The target was UPF0251 protein GX581_04255 from Clostridia.

Target sequence: MSRPRKFRKVCQMPDNSRFGPLDAPEGINDYVNMTVDEYETIRLIDLEGFNQEECAQQMNVARTTVQGIYVNARRKLAESLVEGKGLLIDGGEYTLCEEADDVCGPGCRRRRRGQGGNHRRGR

Starting antibody Fv, with each chain numbered sequentially: VH: EVQLVESGGGLVQPGGSLRLSCAASGFTFSDYSMNWVRQAPGKGLEWVSWIHSDGSFTVYADSVKGRFTISRDNAKNSLSLQMNSLRDEDTAVYYCARFGRLGAGWGMDVWGQGTTVTVSS VL: DIQMTQSPSSVSASVGDRVTITCRASQGVEDDLAWYQQKPGKAPKFLILAASNLYSGVPSRFSGSGSGTDFTLTISSLQPEDFATYYCLQRYFYPFTFGGGTKVEIK

This is the structural model for those sequences.
Amino acid sequence: MSRPRKFRKVCQMPDNSRFGPLDAPEGINDYVNMTVDEYETIRLIDLEGFNQEECAQQMNVARTTVQGIYVNARRKLAESLVEGKGLLIDGGEYTLCEEADDVCGPGCRRRRRGQGGNHRRGR
Amino acid sequence: EVQLVESGGGLVQPGGSLRLSCAASGFTFSDYSMNWVRQAPGKGLEWVSWIHSDGSFTVYADSVKGRFTISRDNAKNSLSLQMNSLRDEDTAVYYCARFGRLGAGWGMDVWGQGTTVTVSS
Amino acid sequence: DIQMTQSPSSVSASVGDRVTITCRASQGVEDDLAWYQQKPGKAPKFLILAASNLYSGVPSRFSGSGSGTDFTLTISSLQPEDFATYYCLQRYFYPFTFGGGTKVEIK
């Protein structure tokens, strides 16, 4: 048993940690906290097109864990979008791929079609 | 070896000002968002303020908005709390605490021992 | 702001007893809830993350449960070193808020 508890493996920290409505010219007053692993499930599933099993393999957790994280993440996105609240990305129970000393999965180096080196880094 | 040490507490009259400092060591300070949390004598914990890891954004409890300013100097590994217009109810032990990362990001995993602020006429 | 209501405010129990502490949020916070232990004269100690996951080094007699608005911290067999005050903290919505605390006294 190499780990007593599974941390969600995340490719890298988000490039941007704050989001909000541009329609609020005086700034955003209310923020929902989205964790880094919640953000990662949105990225892998909704942007990269992974199903929940593929996402679970990438993040090194059970599929049912991904389902829970993803449901929570989608609710936070909806609250931010529908109620005009900001979204701050911070925290969560995760490890970064490079710190886990594991091969980074295919979701970590997604590149646009047509570039040289379009092979996935992690096999 | 991960350590936070608060300083700058003391006795001050109502309406006065005080600046608290928190020195961080044993970790990469600029990777962590930071908190001040206080505890009045015989009372529970009260979250006071939070600052983003790069210092660009701050949030305050309603009880201190407009009077307290959280800041950080990532080059010096230090967190500060400037407290102005102090009131009797600001009397407390003040802790600095980091929010964890990498398996501890839901809570404050490292705390200082606290510094005492007494506001008394 | 999200208000966190803890109950009971205090409890007296014997070594070996099961102790249950509750925390209720004024609105849903999913599982973005942490528990802390504080002994007199000391800084708080991080105990439970994500409502139910034990922090490193925390004895297995501690457990957390709940999601949404209702959360529970349980000590399955109270030990003398568990004499402390316990706090919940929500991290769902800024500003972050603690519960009022529950003091556990050992007879």

All structures and changes in binding described here were predicted by computation, and none was measured in the laboratory.

The heavy G103E variant was predicted to lose much of the affinity of the starting design, which served as the baseline. Heavy Gly103, in CDR-H3, lay at the edge of contact with target Phe7, Glu93 and Tyr94. With glutamate there, the antibody could not be placed reliably on the target. The long acidic side chain may have fitted poorly beside target Glu93, and it was not kept.

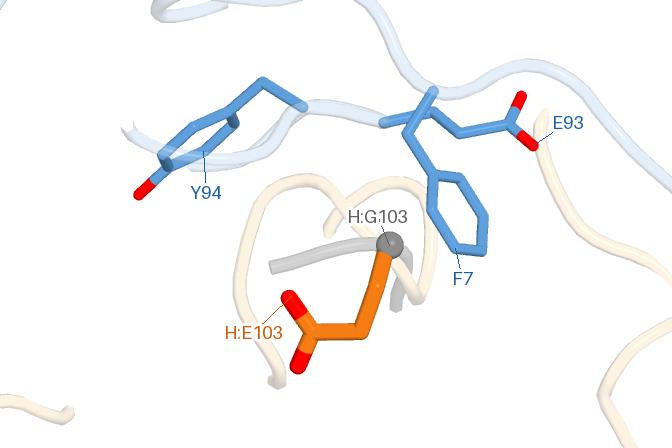
Heavy G103E overlaid on the baseline pose near target Phe7, Glu93 and Tyr94, with the old residue in gray, the new one in orange and target residues in blue. In every panel, a dashed line is a polar contact in that particular model; the text counts only contacts that most of the models share.

The heavy G103L substitution hurt predicted binding severely. Leucine likewise left the complex without a dependable arrangement. Because it carries no charge, the shared loss suggested that size or backbone flexibility mattered at this point in the loop. The baseline was unchanged.

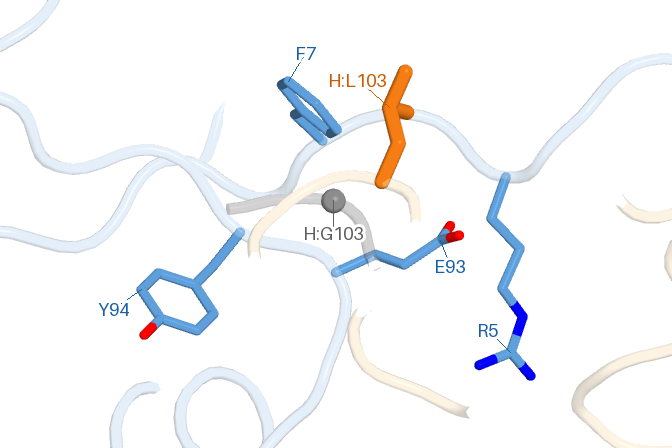
Heavy G103L with target Arg5, Phe7, Glu93 and Tyr94.

Built from the baseline, the heavy L102Q/light E30T variant was modelled as the stronger binder. In CDR-H3, heavy Leu102 had rested against target Thr95. Glutamine kept that contact, extended it to target Tyr94, and formed hydrogen bonds with target Thr95 and Glu99, which a hydrocarbon side chain cannot do. In CDR-L1, light Glu30 had formed a salt bridge with target Lys76 but also lay near the similarly charged Glu38. Threonine gave up both the attraction and the repulsion while staying against target Asn72. Either substitution could have supplied the gain, and both entered the baseline.

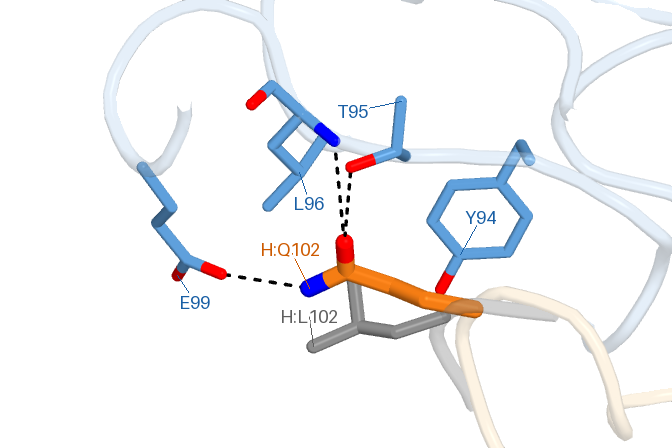
Heavy L102Q with target Tyr94, Thr95, Leu96 and Glu99.

The heavy F57Y/light N53Q/light R91N variant was expected to lose a great deal of affinity. In the baseline, heavy Phe57 of CDR-H2 lay against target Arg18, Tyr31 and Leu88, light Asn53 of CDR-L2 hydrogen-bonded to target Glu93, and light Arg91 of CDR-L3 formed a salt bridge with target Asp90. The variant had no well-defined binding mode and was set aside. Removal of the salt bridge was a plausible cause, although it could not be separated from the other changes.

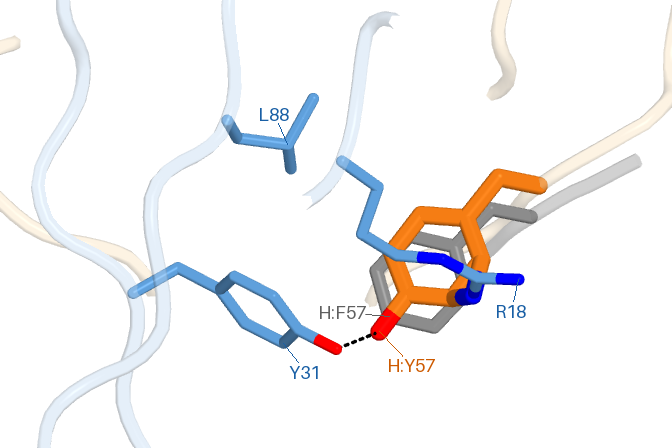
Heavy F57Y with target Arg18, Tyr31 and Leu88.

The heavy Q102L/heavy G103L/light F93Y substitutions weakened computed binding. Leucine at heavy 102 retained the packing but lost the hydrogen bonds to target Thr95 and Glu99. Heavy Leu103 leaned on target Phe7, whereas the glycine backbone in this baseline had bonded to target Arg5 and Tyr94. In CDR-L3, light Tyr93 added hydrogen bonds to target Glu79 and Lys85. The losses in CDR-H3 may have outweighed these additions, and none of the substitutions was carried forward.

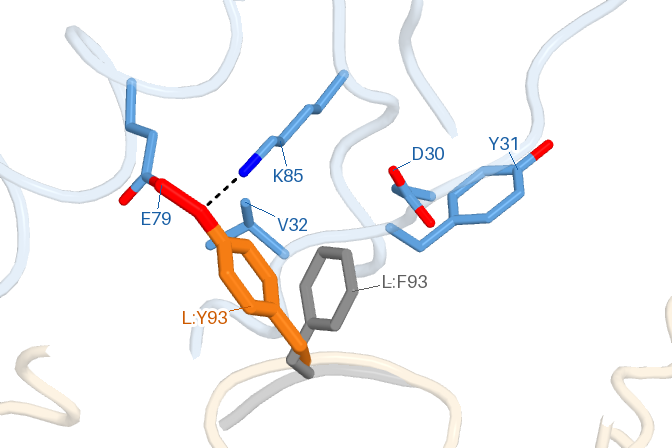
Light F93Y with target Asp30, Tyr31, Val32, Glu79 and Lys85.

Relative to the baseline, heavy W50R/G103Y was by far the weaker predicted binder. Heavy Trp50 of CDR-H2 had covered target Leu88 and Asp90, while heavy Gly103 had bonded through its backbone. No reliable complex emerged to show the new contacts. Arginine might have paired with target Asp90, but it would be a poor replacement for a broad ring against leucine, and tyrosine may have crowded CDR-H3. The pair was rejected.

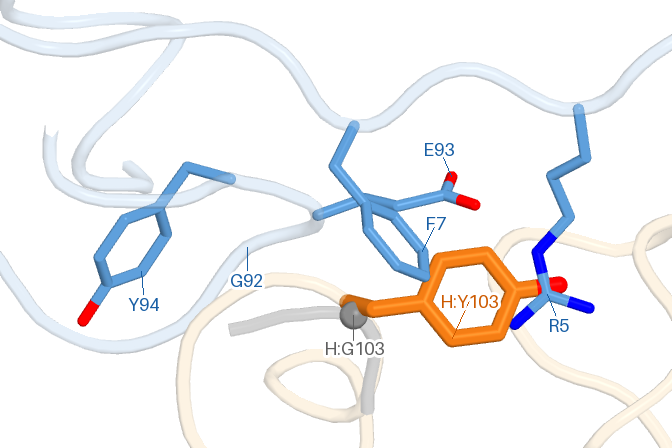
Heavy G103Y overlaid on the baseline pose near target Arg5, Phe7, Gly92, Glu93 and Tyr94.

The light N53Y variant was predicted to keep roughly the affinity of the baseline. The hydrogen bond from light Asn53 to target Glu93 gave way to packing of the tyrosine against target Arg5, and heavy Trp106 came into contact with target Glu93. These exchanges appeared to balance, and asparagine was retained.

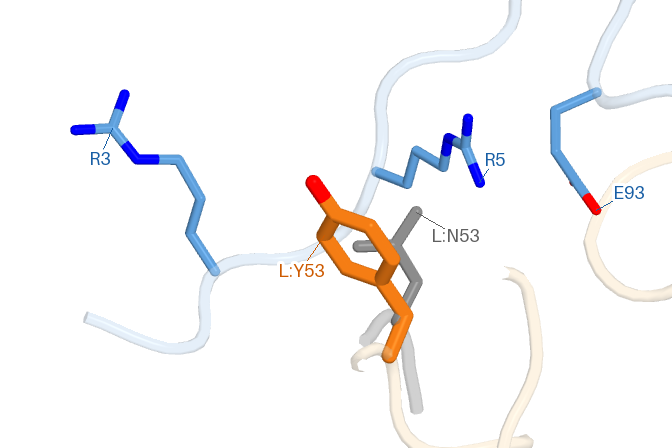
Light N53Y with target Arg3, Arg5 and Glu93.

The heavy R101P/Q102L substitutions impaired modelled binding. Heavy Arg101 had only grazed target Tyr94 and Leu96, and proline made no persistent contact. Heavy Leu102 lacked the hydrogen bonds of glutamine and merely brushed target Tyr94. Farther away, light Tyr94 lost its hydrogen bond to target Asn33. The result again fitted a preference for glutamine at heavy 102, although proline could also have distorted the loop. The baseline stood.

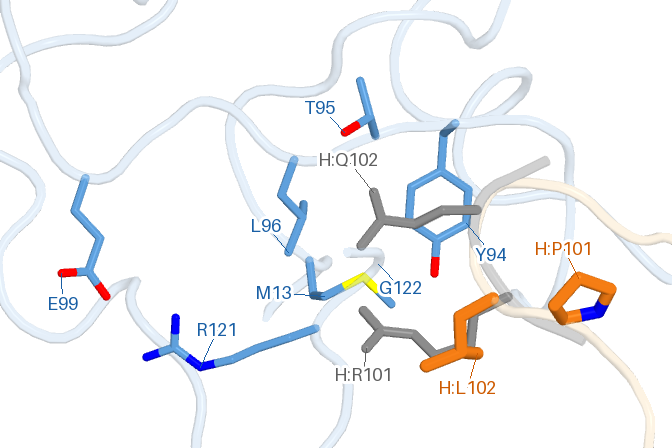
Heavy R101P/Q102L with target residues including Tyr94, Thr95, Leu96 and Glu99.

Derived from the same baseline, heavy R101L/light R91L/light Y92W was computed to be a much weaker binder. Heavy Arg101 had made little contact, but light Arg91 had paired with target Asp90. Light Tyr92 had lain against target Val32, Lys76 and Glu79, with a hydrogen bond to Glu79 and a backbone bond to Asn33. The variant's position on the target was uncertain, and it was discarded. Leucine cannot form a salt bridge and tryptophan lacks the tyrosine hydroxyl, so either light-chain substitution could have contributed.

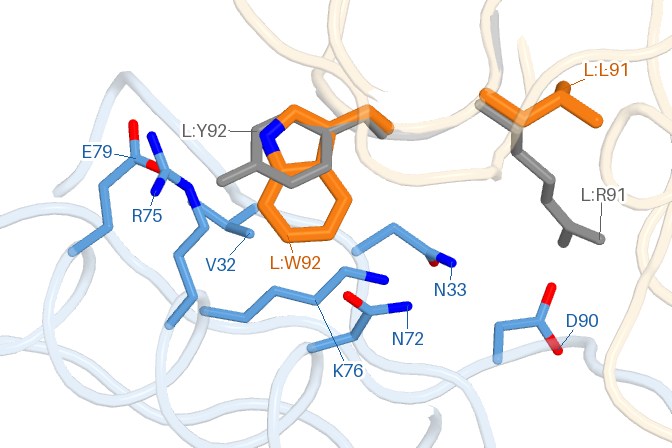
Light R91L/Y92W overlaid on the baseline pose, with target residues including Asn33, Lys76, Glu79 and Asp90.

The light L49Y variant was expected to retain about the same affinity. Light Leu49, a framework residue, touched target Glu93, and tyrosine preserved that contact while adding a hydrogen bond to it. Such a bond may gain little when it replaces bonds to water. Leucine stayed in the baseline.

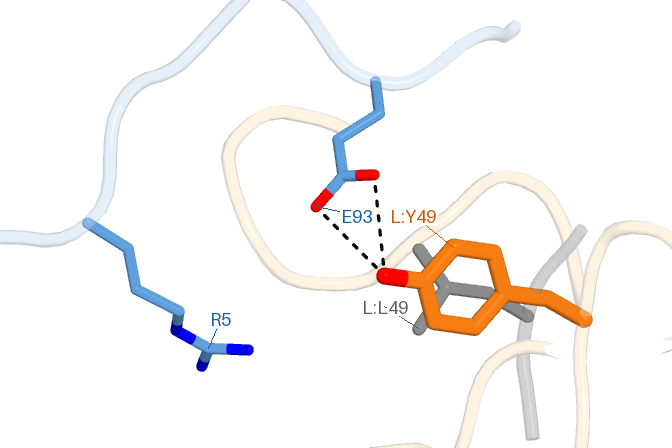
Light L49Y with target Arg5 and Glu93.

The light D32Y substitution sharply reduced predicted binding. Light Asp32, in CDR-L1, had formed a salt bridge with target Lys76 despite lying near target Glu38. Tyrosine yielded no trustworthy model of the complex and was not adopted. Any relief of repulsion was probably outweighed by the loss of the salt bridge, the bulk of the ring, or both.

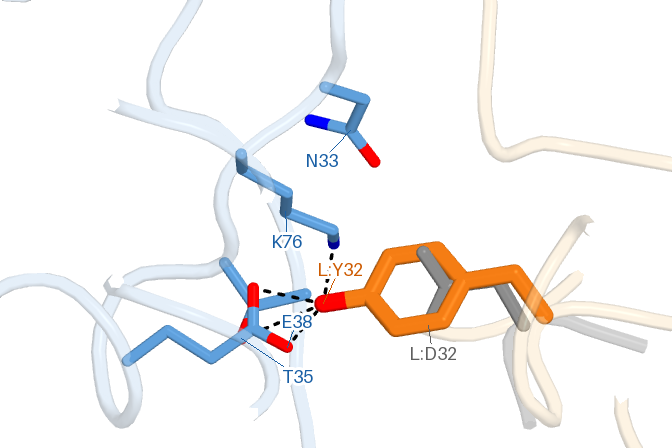
Light D32Y with target Asn33, Thr35, Glu38 and Lys76.

Compared with the baseline, the light F93L variant was the stronger predicted binder. Light Phe93 had spread across target Asp30, Tyr31, Val32 and Lys85, whereas leucine reached only Asp30 and Val32. Heavy Trp106 also lost contact with target Gly92, and light Asp1 approached the like-charged target Asp30. These contacts did not explain the improvement. The variant became the baseline.

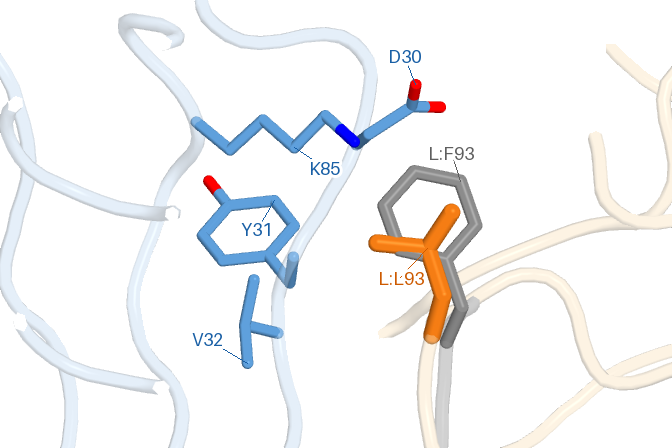
Light F93L with target Asp30, Tyr31, Val32 and Lys85.

The heavy F57G/light Y92G variant was computed to suffer a large loss of affinity. Heavy Gly57 scarcely reached target Arg18 and no longer covered Tyr31 or Leu88. Light Gly92 kept the backbone bond to target Asn33 but lost the packing against Lys76 and Glu79 and the hydrogen bond to Glu79. New contacts elsewhere, including a salt bridge from heavy Arg101 to target Glu99, apparently could not make up for the missing side chains. Neither glycine was kept.

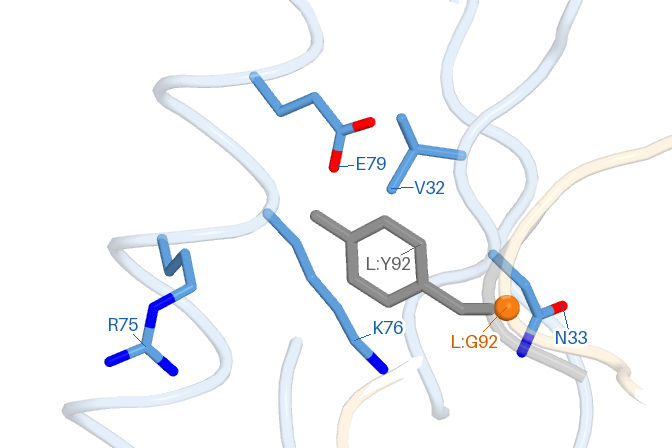
Light Y92G with target Val32, Asn33, Arg75, Lys76 and Glu79.

The heavy F57V/heavy G103D/light L49K substitutions helped predicted binding. Heavy Val57 gave up target Tyr31 but still met Arg18 and Leu88, and nearby heavy His52 settled against target Ser17. Heavy Asp103 packed against target Phe7, which glycine had only skimmed, although it brought a negative charge near target Glu93. Light Lys49 kept the contact that leucine had made with this glutamate and added a salt bridge. The lysine may have offset the repulsion, and aspartate may have fitted better than the larger residues tried at heavy 103, but no variant isolated these effects. All three substitutions were carried forward.

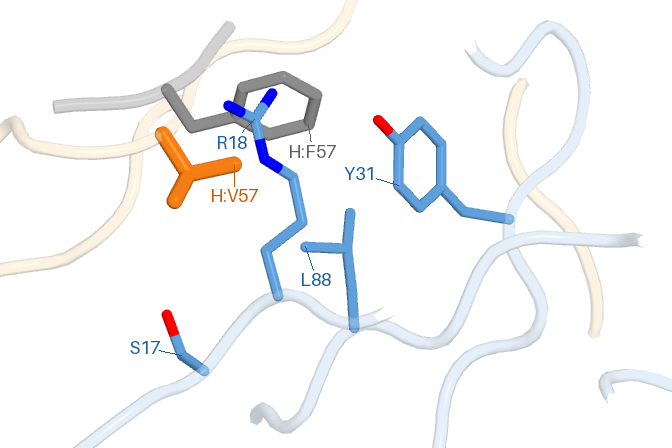
Heavy F57V with target Ser17, Arg18, Tyr31 and Leu88.

The best design of the series thus combined heavy F57V/L102Q/G103D with light E30T/L49K/F93L. Its interface was modelled with confidence, and it was predicted to bind far better than the starting antibody.

Final sequence: VH: EVQLVESGGGLVQPGGSLRLSCAASGFTFSDYSMNWVRQAPGKGLEWVSWIHSDGSVTVYADSVKGRFTISRDNAKNSLSLQMNSLRDEDTAVYYCARFGRQDAGWGMDVWGQGTTVTVSS VL: DIQMTQSPSSVSASVGDRVTITCRASQGVTDDLAWYQQKPGKAPKFLIKAASNLYSGVPSRFSGSGSGTDFTLTISSLQPEDFATYYCLQRYLYPFTFGGGTKVEIK

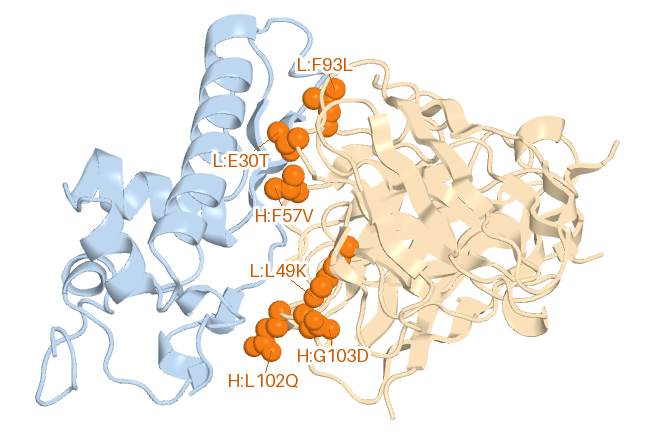
The final complex, with the target in pale blue, the antibody in pale orange and the side chains that differ from the start as orange spheres.

Overall, the predictions favored a binder that met the target's strands with backbone hydrogen bonds and matched the surrounding charges. Light Tyr92 and Tyr94 bonded to the backbone of target Asn33 and Tyr31, respectively, and heavy Gly105 to that of target Gly92. The preferred light chain had an acid at 32 for target Lys76, an arginine at 91 for target Asp90, and a tyrosine at 92 for target Glu79. Leucine was preferred to phenylalanine at light 93, the only gain traced to a single substitution.

Evidence from combined substitutions favored nonpolar cover for target Leu88, with tryptophan at heavy 50 and valine sufficing at heavy 57. It also supported a hydrogen-bonding amide at heavy 102 for target Thr95, a small neutral residue at light 30, and a lysine at light 49 for target Glu93, accompanied by aspartate at heavy 103. The predictions argued against glutamate or leucine at heavy 103, tyrosine at light 32, and combinations that removed heavy Trp50, light Arg91 or light Tyr92. Tyrosine at light 49 or 53 made new contacts but brought no clear gain in predicted affinity.